# A minibinder against a NUDIX hydrolase

The surface this binder covers combines a stretch of strand and proline-containing loop with neighbouring loops and the start of a helix, mixing nonpolar patches with charged side chains. It belongs to a NUDIX hydrolase from the Terrabacteria group.

Target sequence: MSAGSTETVNSNHIDDSPRARCVASVLIKGDRVLLVKRQPHRRVYPDLWDLPGGHIEGNESPEEALRREAREELGIDVEEYHELGTVLDPVEPADIIVFAITTWHGEPTNAAPDEHSEIDWFTQGKLPESAALDCYRKEVTETLTAART

Starting binder, 66 residues: MRYMTKEEIKNGSLELLKEYMQWLVDEGVTSRVLKAFKEENQDALDDERLKVVDDVIAMLKEREAQ

All structures and binding outcomes here come from computation, and none has been measured. Each variant mutates the binder and is compared with the best design so far, initially the starting sequence.

## The binder's third helix

Problem: True or false: Phe37→Tyr would cost the binder some of its predicted binding.

Solution: True, and the predicted loss is large. Phe37 packs against target Pro90, whereas the tyrosine variant finds no reliable placement. The added hydroxyl may be hard to accommodate in this nonpolar contact.

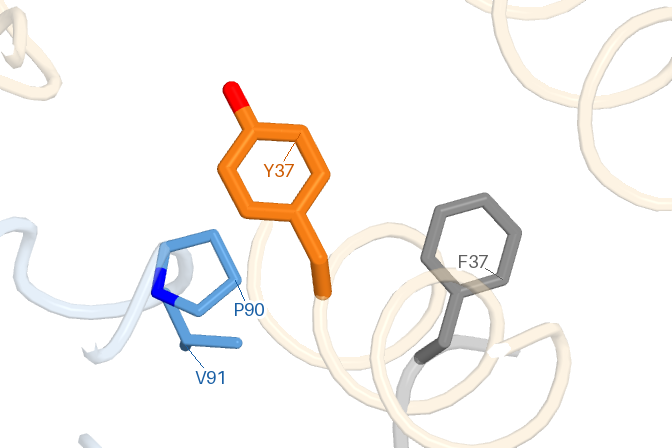
Phe37→Tyr beside target Pro90 and Val91, with the old side chain gray, the new one orange and target residues blue. Here and below, any dashes link polar atoms that lie close in one sampled model; only those that persist from model to model count as bonds in the text.

Problem: Does Arg32→His raise, lower or preserve predicted binding?

Solution: It lowers it. Arg32 lies against target Glu129 and Ala131 and forms a salt bridge with Asp134, though it sits near the similarly charged Arg137. Histidine keeps only the Ala131 contact, probably because it lacks the reach.

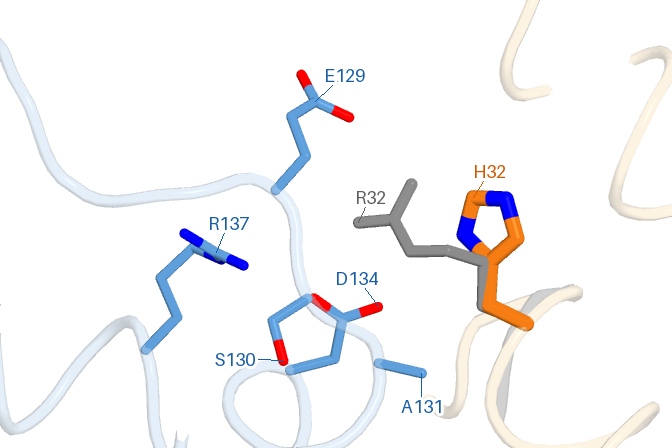
Arg32→His with target Glu129, Ala131, Asp134 and Arg137.

Problem: Assume Glu39→Asp is introduced. Is binding predicted to drop?

Solution: No, it is predicted to rise. Neither side chain touches the target steadily. Binder Val33 gains a contact with target Asp134, but the contacts do not show how shortening residue 39 helps. Asp39 is carried forward.

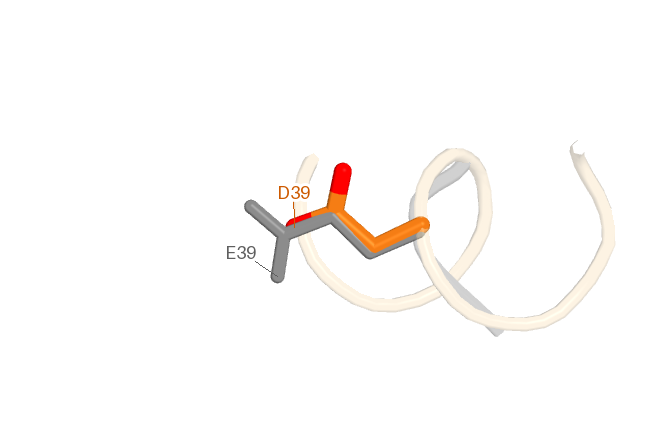
Glu39→Asp, with the old binder laid onto the new pose and no target residue close enough to draw.

Problem: True or false: Lys38→Arg would weaken predicted binding.

Solution: True, the model loses binding. Neither residue makes a lasting target contact. Elsewhere, binder Tyr3 trades packing on target Ala94 and a hydrogen bond to the Ala20 backbone for contacts with Asp89 and Pro90. Any link to the mutation is unclear.

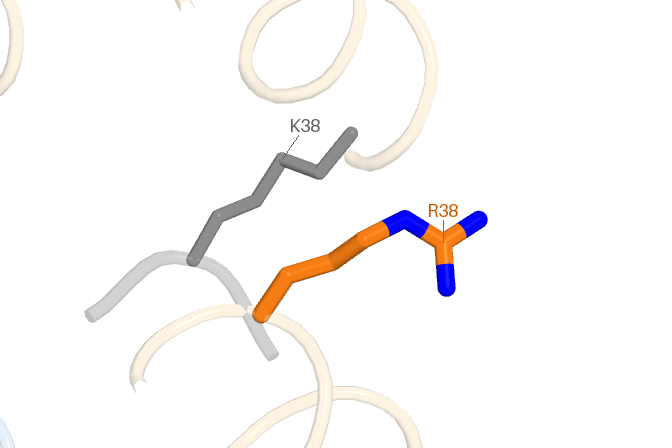
Lys38→Arg, with no target residue near enough to show.

Problem: Is Arg32→Lys expected to strengthen binding, weaken it or leave it alone?

Solution: It is expected to weaken it greatly. Arginine now forms salt bridges with both target Glu129 and Asp134, but with lysine the complex cannot be modelled with confidence. Positive charge alone is apparently insufficient, and lysine's compact charged tip may suit this spot near target Arg137 poorly.

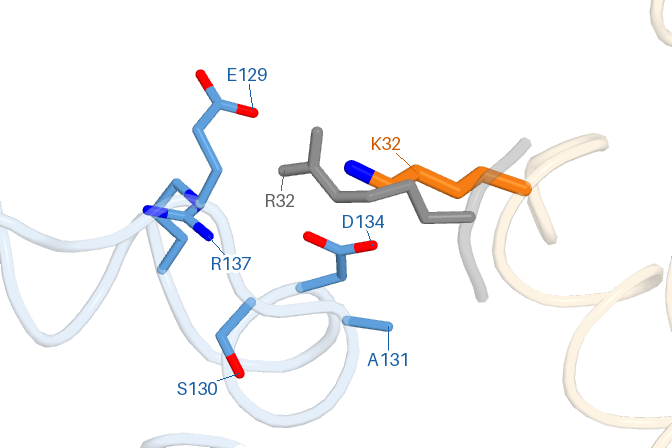
Arg32→Lys with target Glu129, Asp134 and Arg137.

Problem: Suppose we make Arg32→Tyr. Does predicted binding fall?

Solution: Yes, steeply. No dependable pose replaces the one in which arginine spans target Glu129, Ala131 and Asp134. Together with histidine, this suggests that a rigid ring fits here less well than arginine's flexible chain.

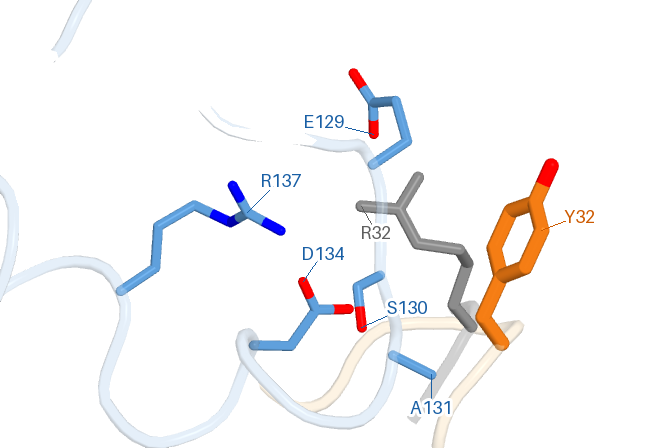
Arg32→Tyr near target Glu129, Ala131 and Asp134.

Problem: True or false: Glu40→Tyr would give up some predicted binding.

Solution: True, binding is lost in the model. Glu40 touches target Val91 and forms a salt bridge with Arg43. Tyrosine drops the bridge, touches both residues plus Val44 and Glu92, and hydrogen-bonds to Glu92. However, binder Ala36 loses target Val91, Val33 loses Asp134, and Tyr3 loses its bond to Ala20. The bulky ring may gain local contacts at the expense of the wider fit.

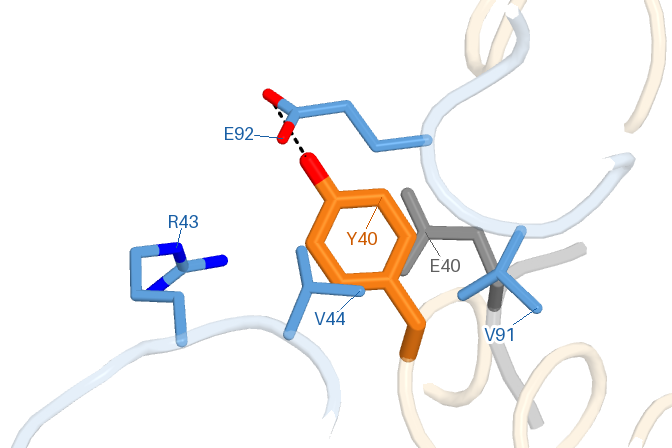
Glu40→Tyr among target Arg43, Val44, Val91 and Glu92.

## The N-terminal loop and the helix faces

Problem: Does Tyr3→Arg raise, lower or preserve modelled binding?

Solution: It lowers it sharply. From the binder's first loop, Tyr3 packs against target Arg19, Leu88, Pro93, Ala94 and Asp95, and hydrogen-bonds with Arg19 and Ala20. The arginine variant has no convincing pose. It lacks the ring that probably fills this site, and would bring positive charge toward target Arg19.

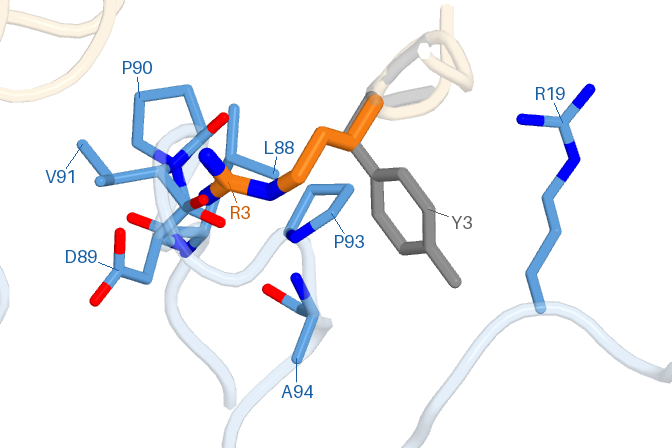
Tyr3→Arg laid onto the earlier pose, near target Arg19, Leu88, Pro93 and Ala94.

Problem: Assume Tyr3→Asp instead. Is binding predicted to drop?

Solution: Yes, a large drop is predicted, again without a trustworthy pose. Aspartate is too short to reproduce tyrosine's packing and would sit near target Asp89 and Asp95. Since both charges fare badly, the missing ring is the likelier common cause.

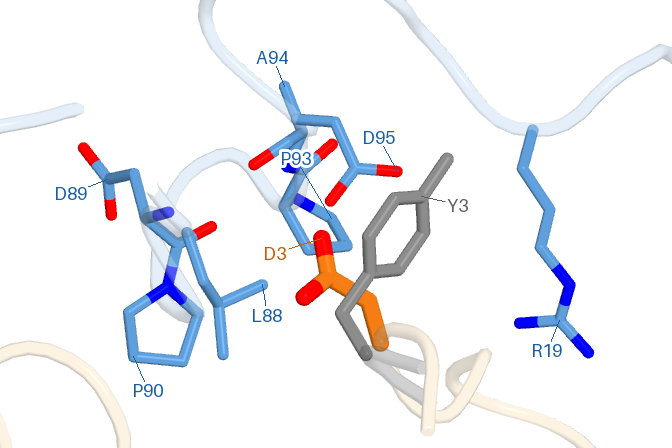
Tyr3→Asp laid onto the earlier pose, near target Arg19, Asp89 and Asp95.

Problem: True or false: Glu40→Asp would cost predicted binding.

Solution: True, the computed cost is heavy, and the binder's placement becomes uncertain. The charge is unchanged, but the side chain is one carbon shorter. Length therefore seems to matter where glutamate reaches target Val91 and Arg43.

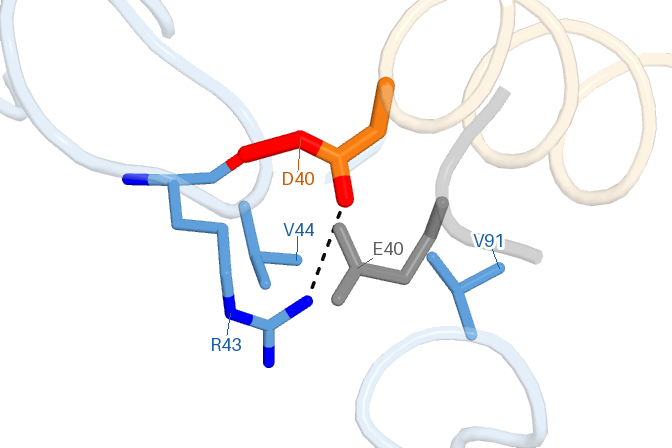
Glu40→Asp beside target Arg43, Val44 and Val91.

Problem: Would Leu24→Ile increase, decrease or maintain predicted binding?

Solution: It decreases it greatly. Leu24, in the second helix, rests on target Pro90, which isoleucine only grazes. Isoleucine branches closer to the backbone, which may hinder its reach and also suits helices less well.

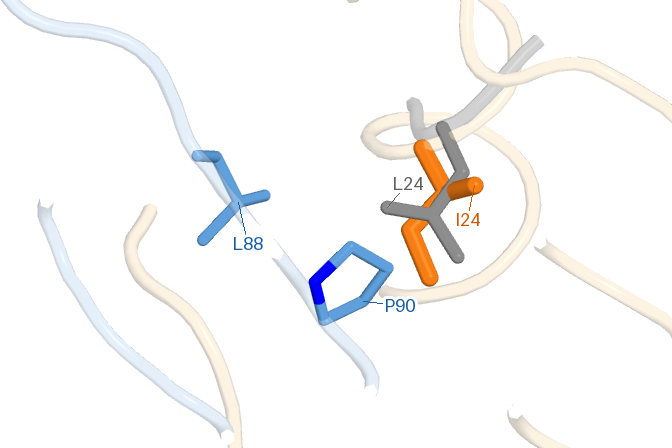
Leu24→Ile with target Leu88 and Pro90.

Problem: Suppose Arg32→Met is introduced. Should we expect weaker binding?

Solution: No, binding is predicted to rise. Methionine gives up the salt bridges but lies along target Glu129, Ser130, Ala131 and Asp134, with no charge to oppose Arg137. A flexible, neutral chain may offer packing without the electrostatic conflict.

Other contacts move too. Binder Met1 gains a backbone hydrogen bond to target Arg19, while Tyr3 gains Pro90 and switches a hydrogen bond from Ala20 to Ala94. Binder Val33 and Ala36 lose target Ala131 and Tyr45, respectively. Met32 joins Asp39 in the best design so far.

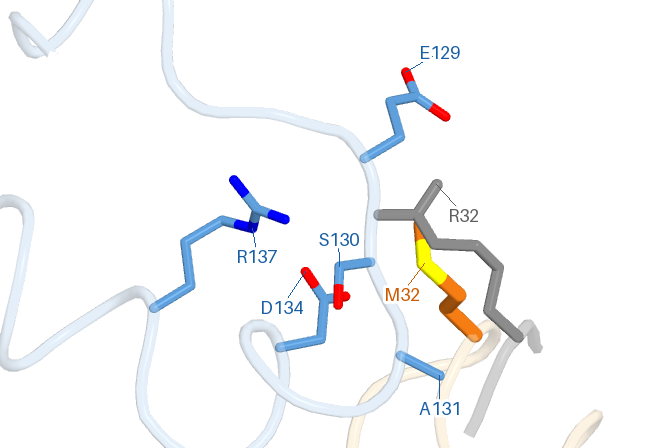
Arg32→Met with target Glu129, Ser130, Ala131, Asp134 and Arg137.

Problem: True or false: Glu40→Lys would sacrifice some predicted binding.

Solution: False, the model retains about as much as before. Lysine loses the salt bridge with target Arg43 but still packs on Val91 and hydrogen-bonds to its backbone, while binder Met32 loses target Glu129. A long, flexible side chain seems more important here than the sign of its charge. Glu40 stays.

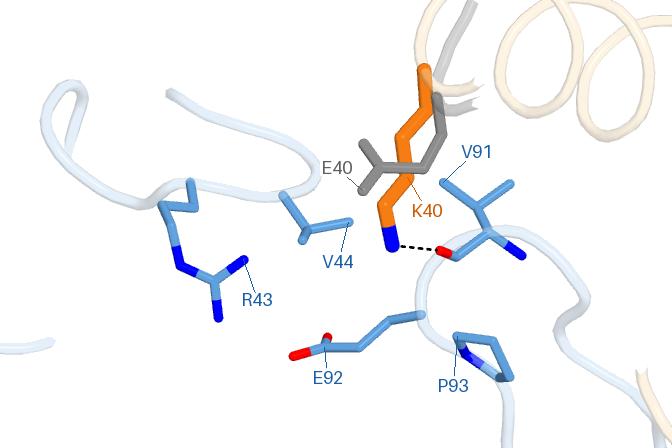
Glu40→Lys near target Arg43, Val91 and Glu92.

## Around target Leu88, Pro90 and Asp134

Problem: Does Val29→Leu raise, lower or preserve predicted binding?

Solution: It lowers it. Both residues touch target Pro90 from the loop between the second and third helices. Binder Arg2 gains a salt bridge with target Asp15, but Met1 loses its bond to Arg19 and Met32 loses Asp134. The larger side chain may nudge the binder out of position.

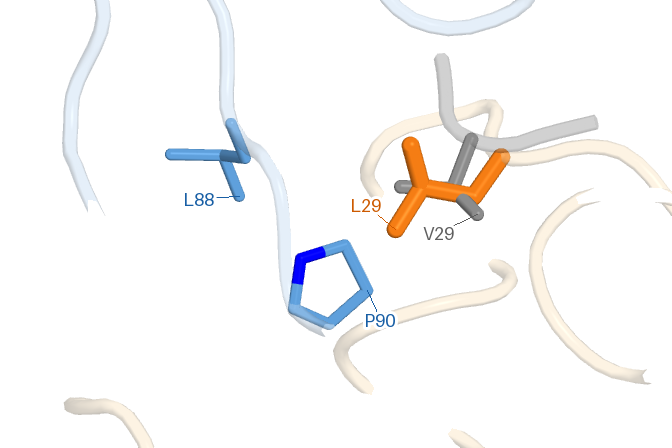
Val29→Leu beside target Leu88 and Pro90.

Problem: Assume Leu24→Ile is made again, now with Met32 present. Is binding predicted to drop?

Solution: Yes, it is predicted to drop, though by less than before. Isoleucine does pack on target Pro90 this time, but binder Met1 loses its hydrogen bond to target Arg19. Leucine's shape appears preferable in both backgrounds.

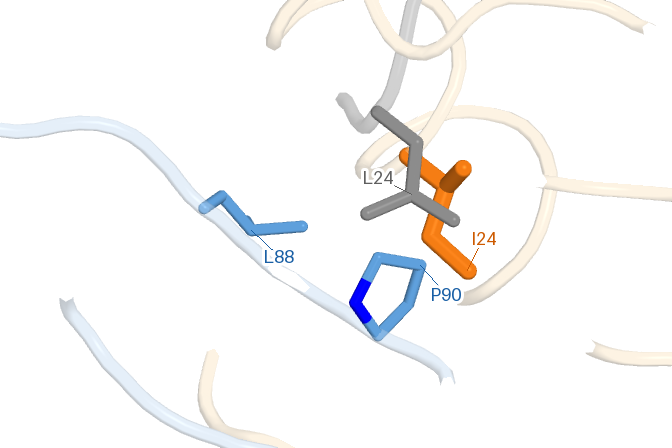
Leu24→Ile in the Met32 design, with target Leu88 and Pro90.

Problem: True or false: Val29→Tyr would reduce predicted binding.

Solution: True, and by a wide margin in the model. Tyrosine keeps target Pro90, adds Cys135 and hydrogen-bonds to the Leu88 backbone, but the pose shifts. Binder Val33 regains target Ala131, while Met1 loses Arg19, Tyr3 loses Pro90 and Glu27 loses Leu88. As with leucine, there seems to be little room for extra bulk.

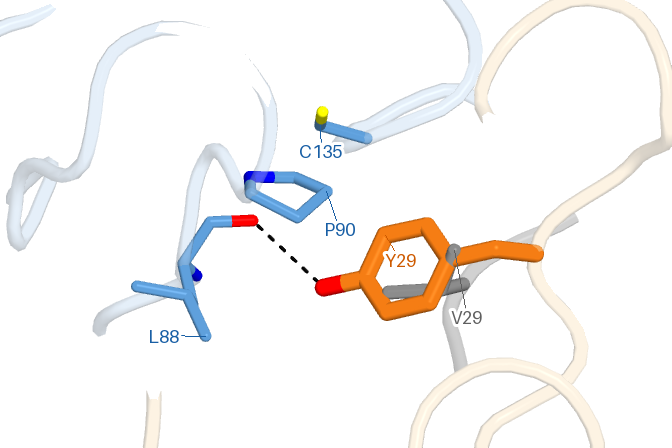
Val29→Tyr with target Leu88, Pro90 and Cys135.

Problem: Is Glu27→Asn expected to raise, lower or preserve binding?

Solution: It is expected to raise it. Both side chains touch target Leu88 from the second helix, so the contacts leave the gain unexplained. A neutral amide may be easier than a charge to place against leucine. Asn27 is carried forward.

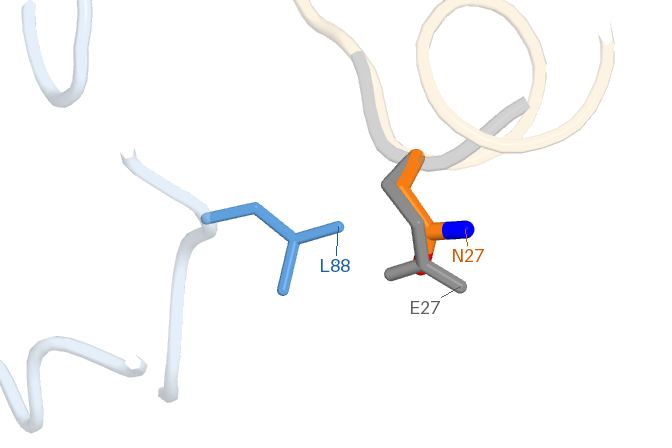
Glu27→Asn beside target Leu88.

Problem: Suppose we introduce Phe37→Ala. Does modelled binding decline?

Solution: Yes, severely, and no credible pose emerges. A methyl group probably cannot replace the ring against target Pro90. With the tyrosine result, this suggests that the position needs both bulk and a nonpolar tip.

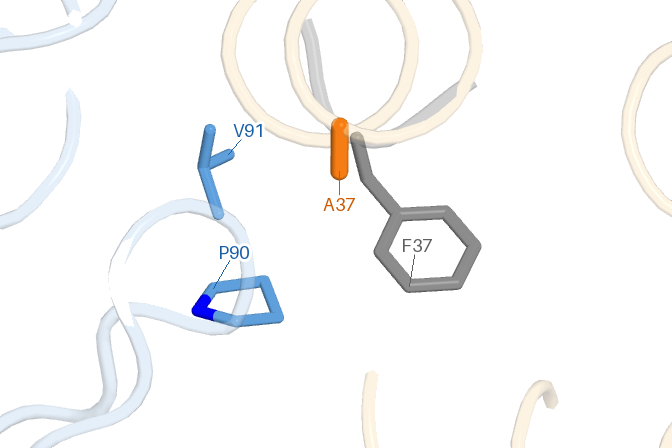
Phe37→Ala laid onto the earlier pose, beside target Pro90 and Val91.

Problem: True or false: Thr30→Ser would cost the binder some predicted binding.

Solution: False, it stays about level in the model. In this loop position, serine keeps the hydrogen bond to target Asp134 but loses threonine's packing there, while binder Arg2 gains a contact with target Arg19. The hydroxyl seems to be the useful part. Thr30 stays.

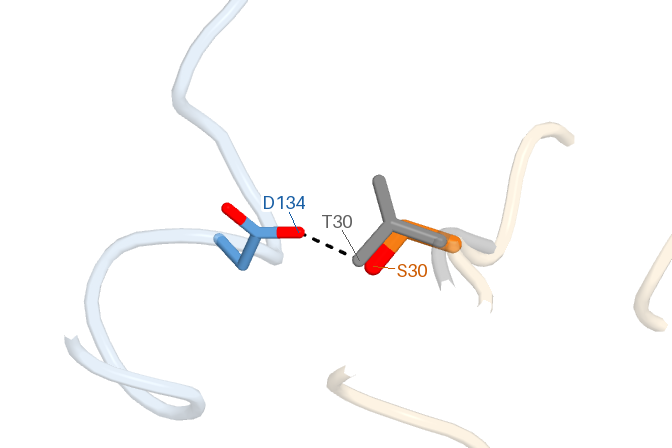
Thr30→Ser beside target Asp134.

## The whole interface

The best design overall carries Glu27→Asn + Arg32→Met + Glu39→Asp. Its interface is modelled confidently, and its predicted binding is far better than that of the starting design.

Final sequence: MRYMTKEEIKNGSLELLKEYMQWLVDNGVTSMVLKAFKDENQDALDDERLKVVDDVIAMLKEREAQ

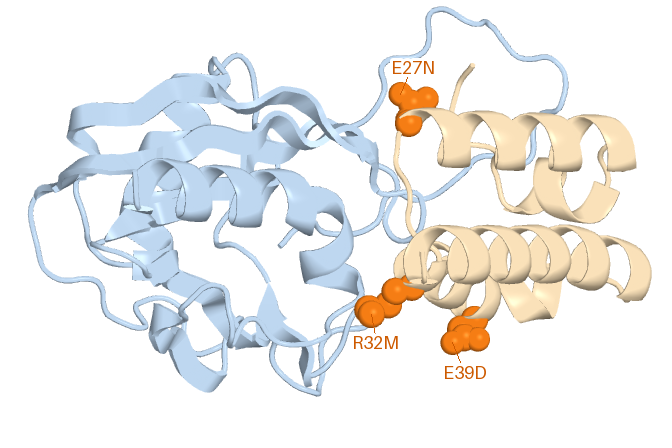
The final complex, with the target pale blue, the binder pale orange and side chains that differ from the start as orange spheres.

The predictions favor a close nonpolar fit around target Pro90, supplied by binder Leu24, Val29, Val33 and Phe37. They also favor tyrosine at binder position 3, lying among target Arg19, Leu88, Pro90, Pro93 and Ala94 and hydrogen-bonding to Ala94 and Asp95.

Around this centre, the models prefer neutral asparagine at binder position 27 against target Leu88, and flexible, uncharged methionine at 32 along target Glu129 to Asp134. A small hydroxyl-bearing residue at 30 serves target Asp134, and a long, flexible glutamate or lysine at 40 serves target Val91. Away from the contacts, they prefer Lys38 and Asp39 for reasons that remain unclear.

The predictions argue against replacing binder Tyr3 with a charged residue, isoleucine at 24, added bulk at 29, rings or lysine at 32, tyrosine or alanine at 37, and aspartate or tyrosine at 40. On this surface, they favor side chains that preserve the overall fit over those that merely add contacts.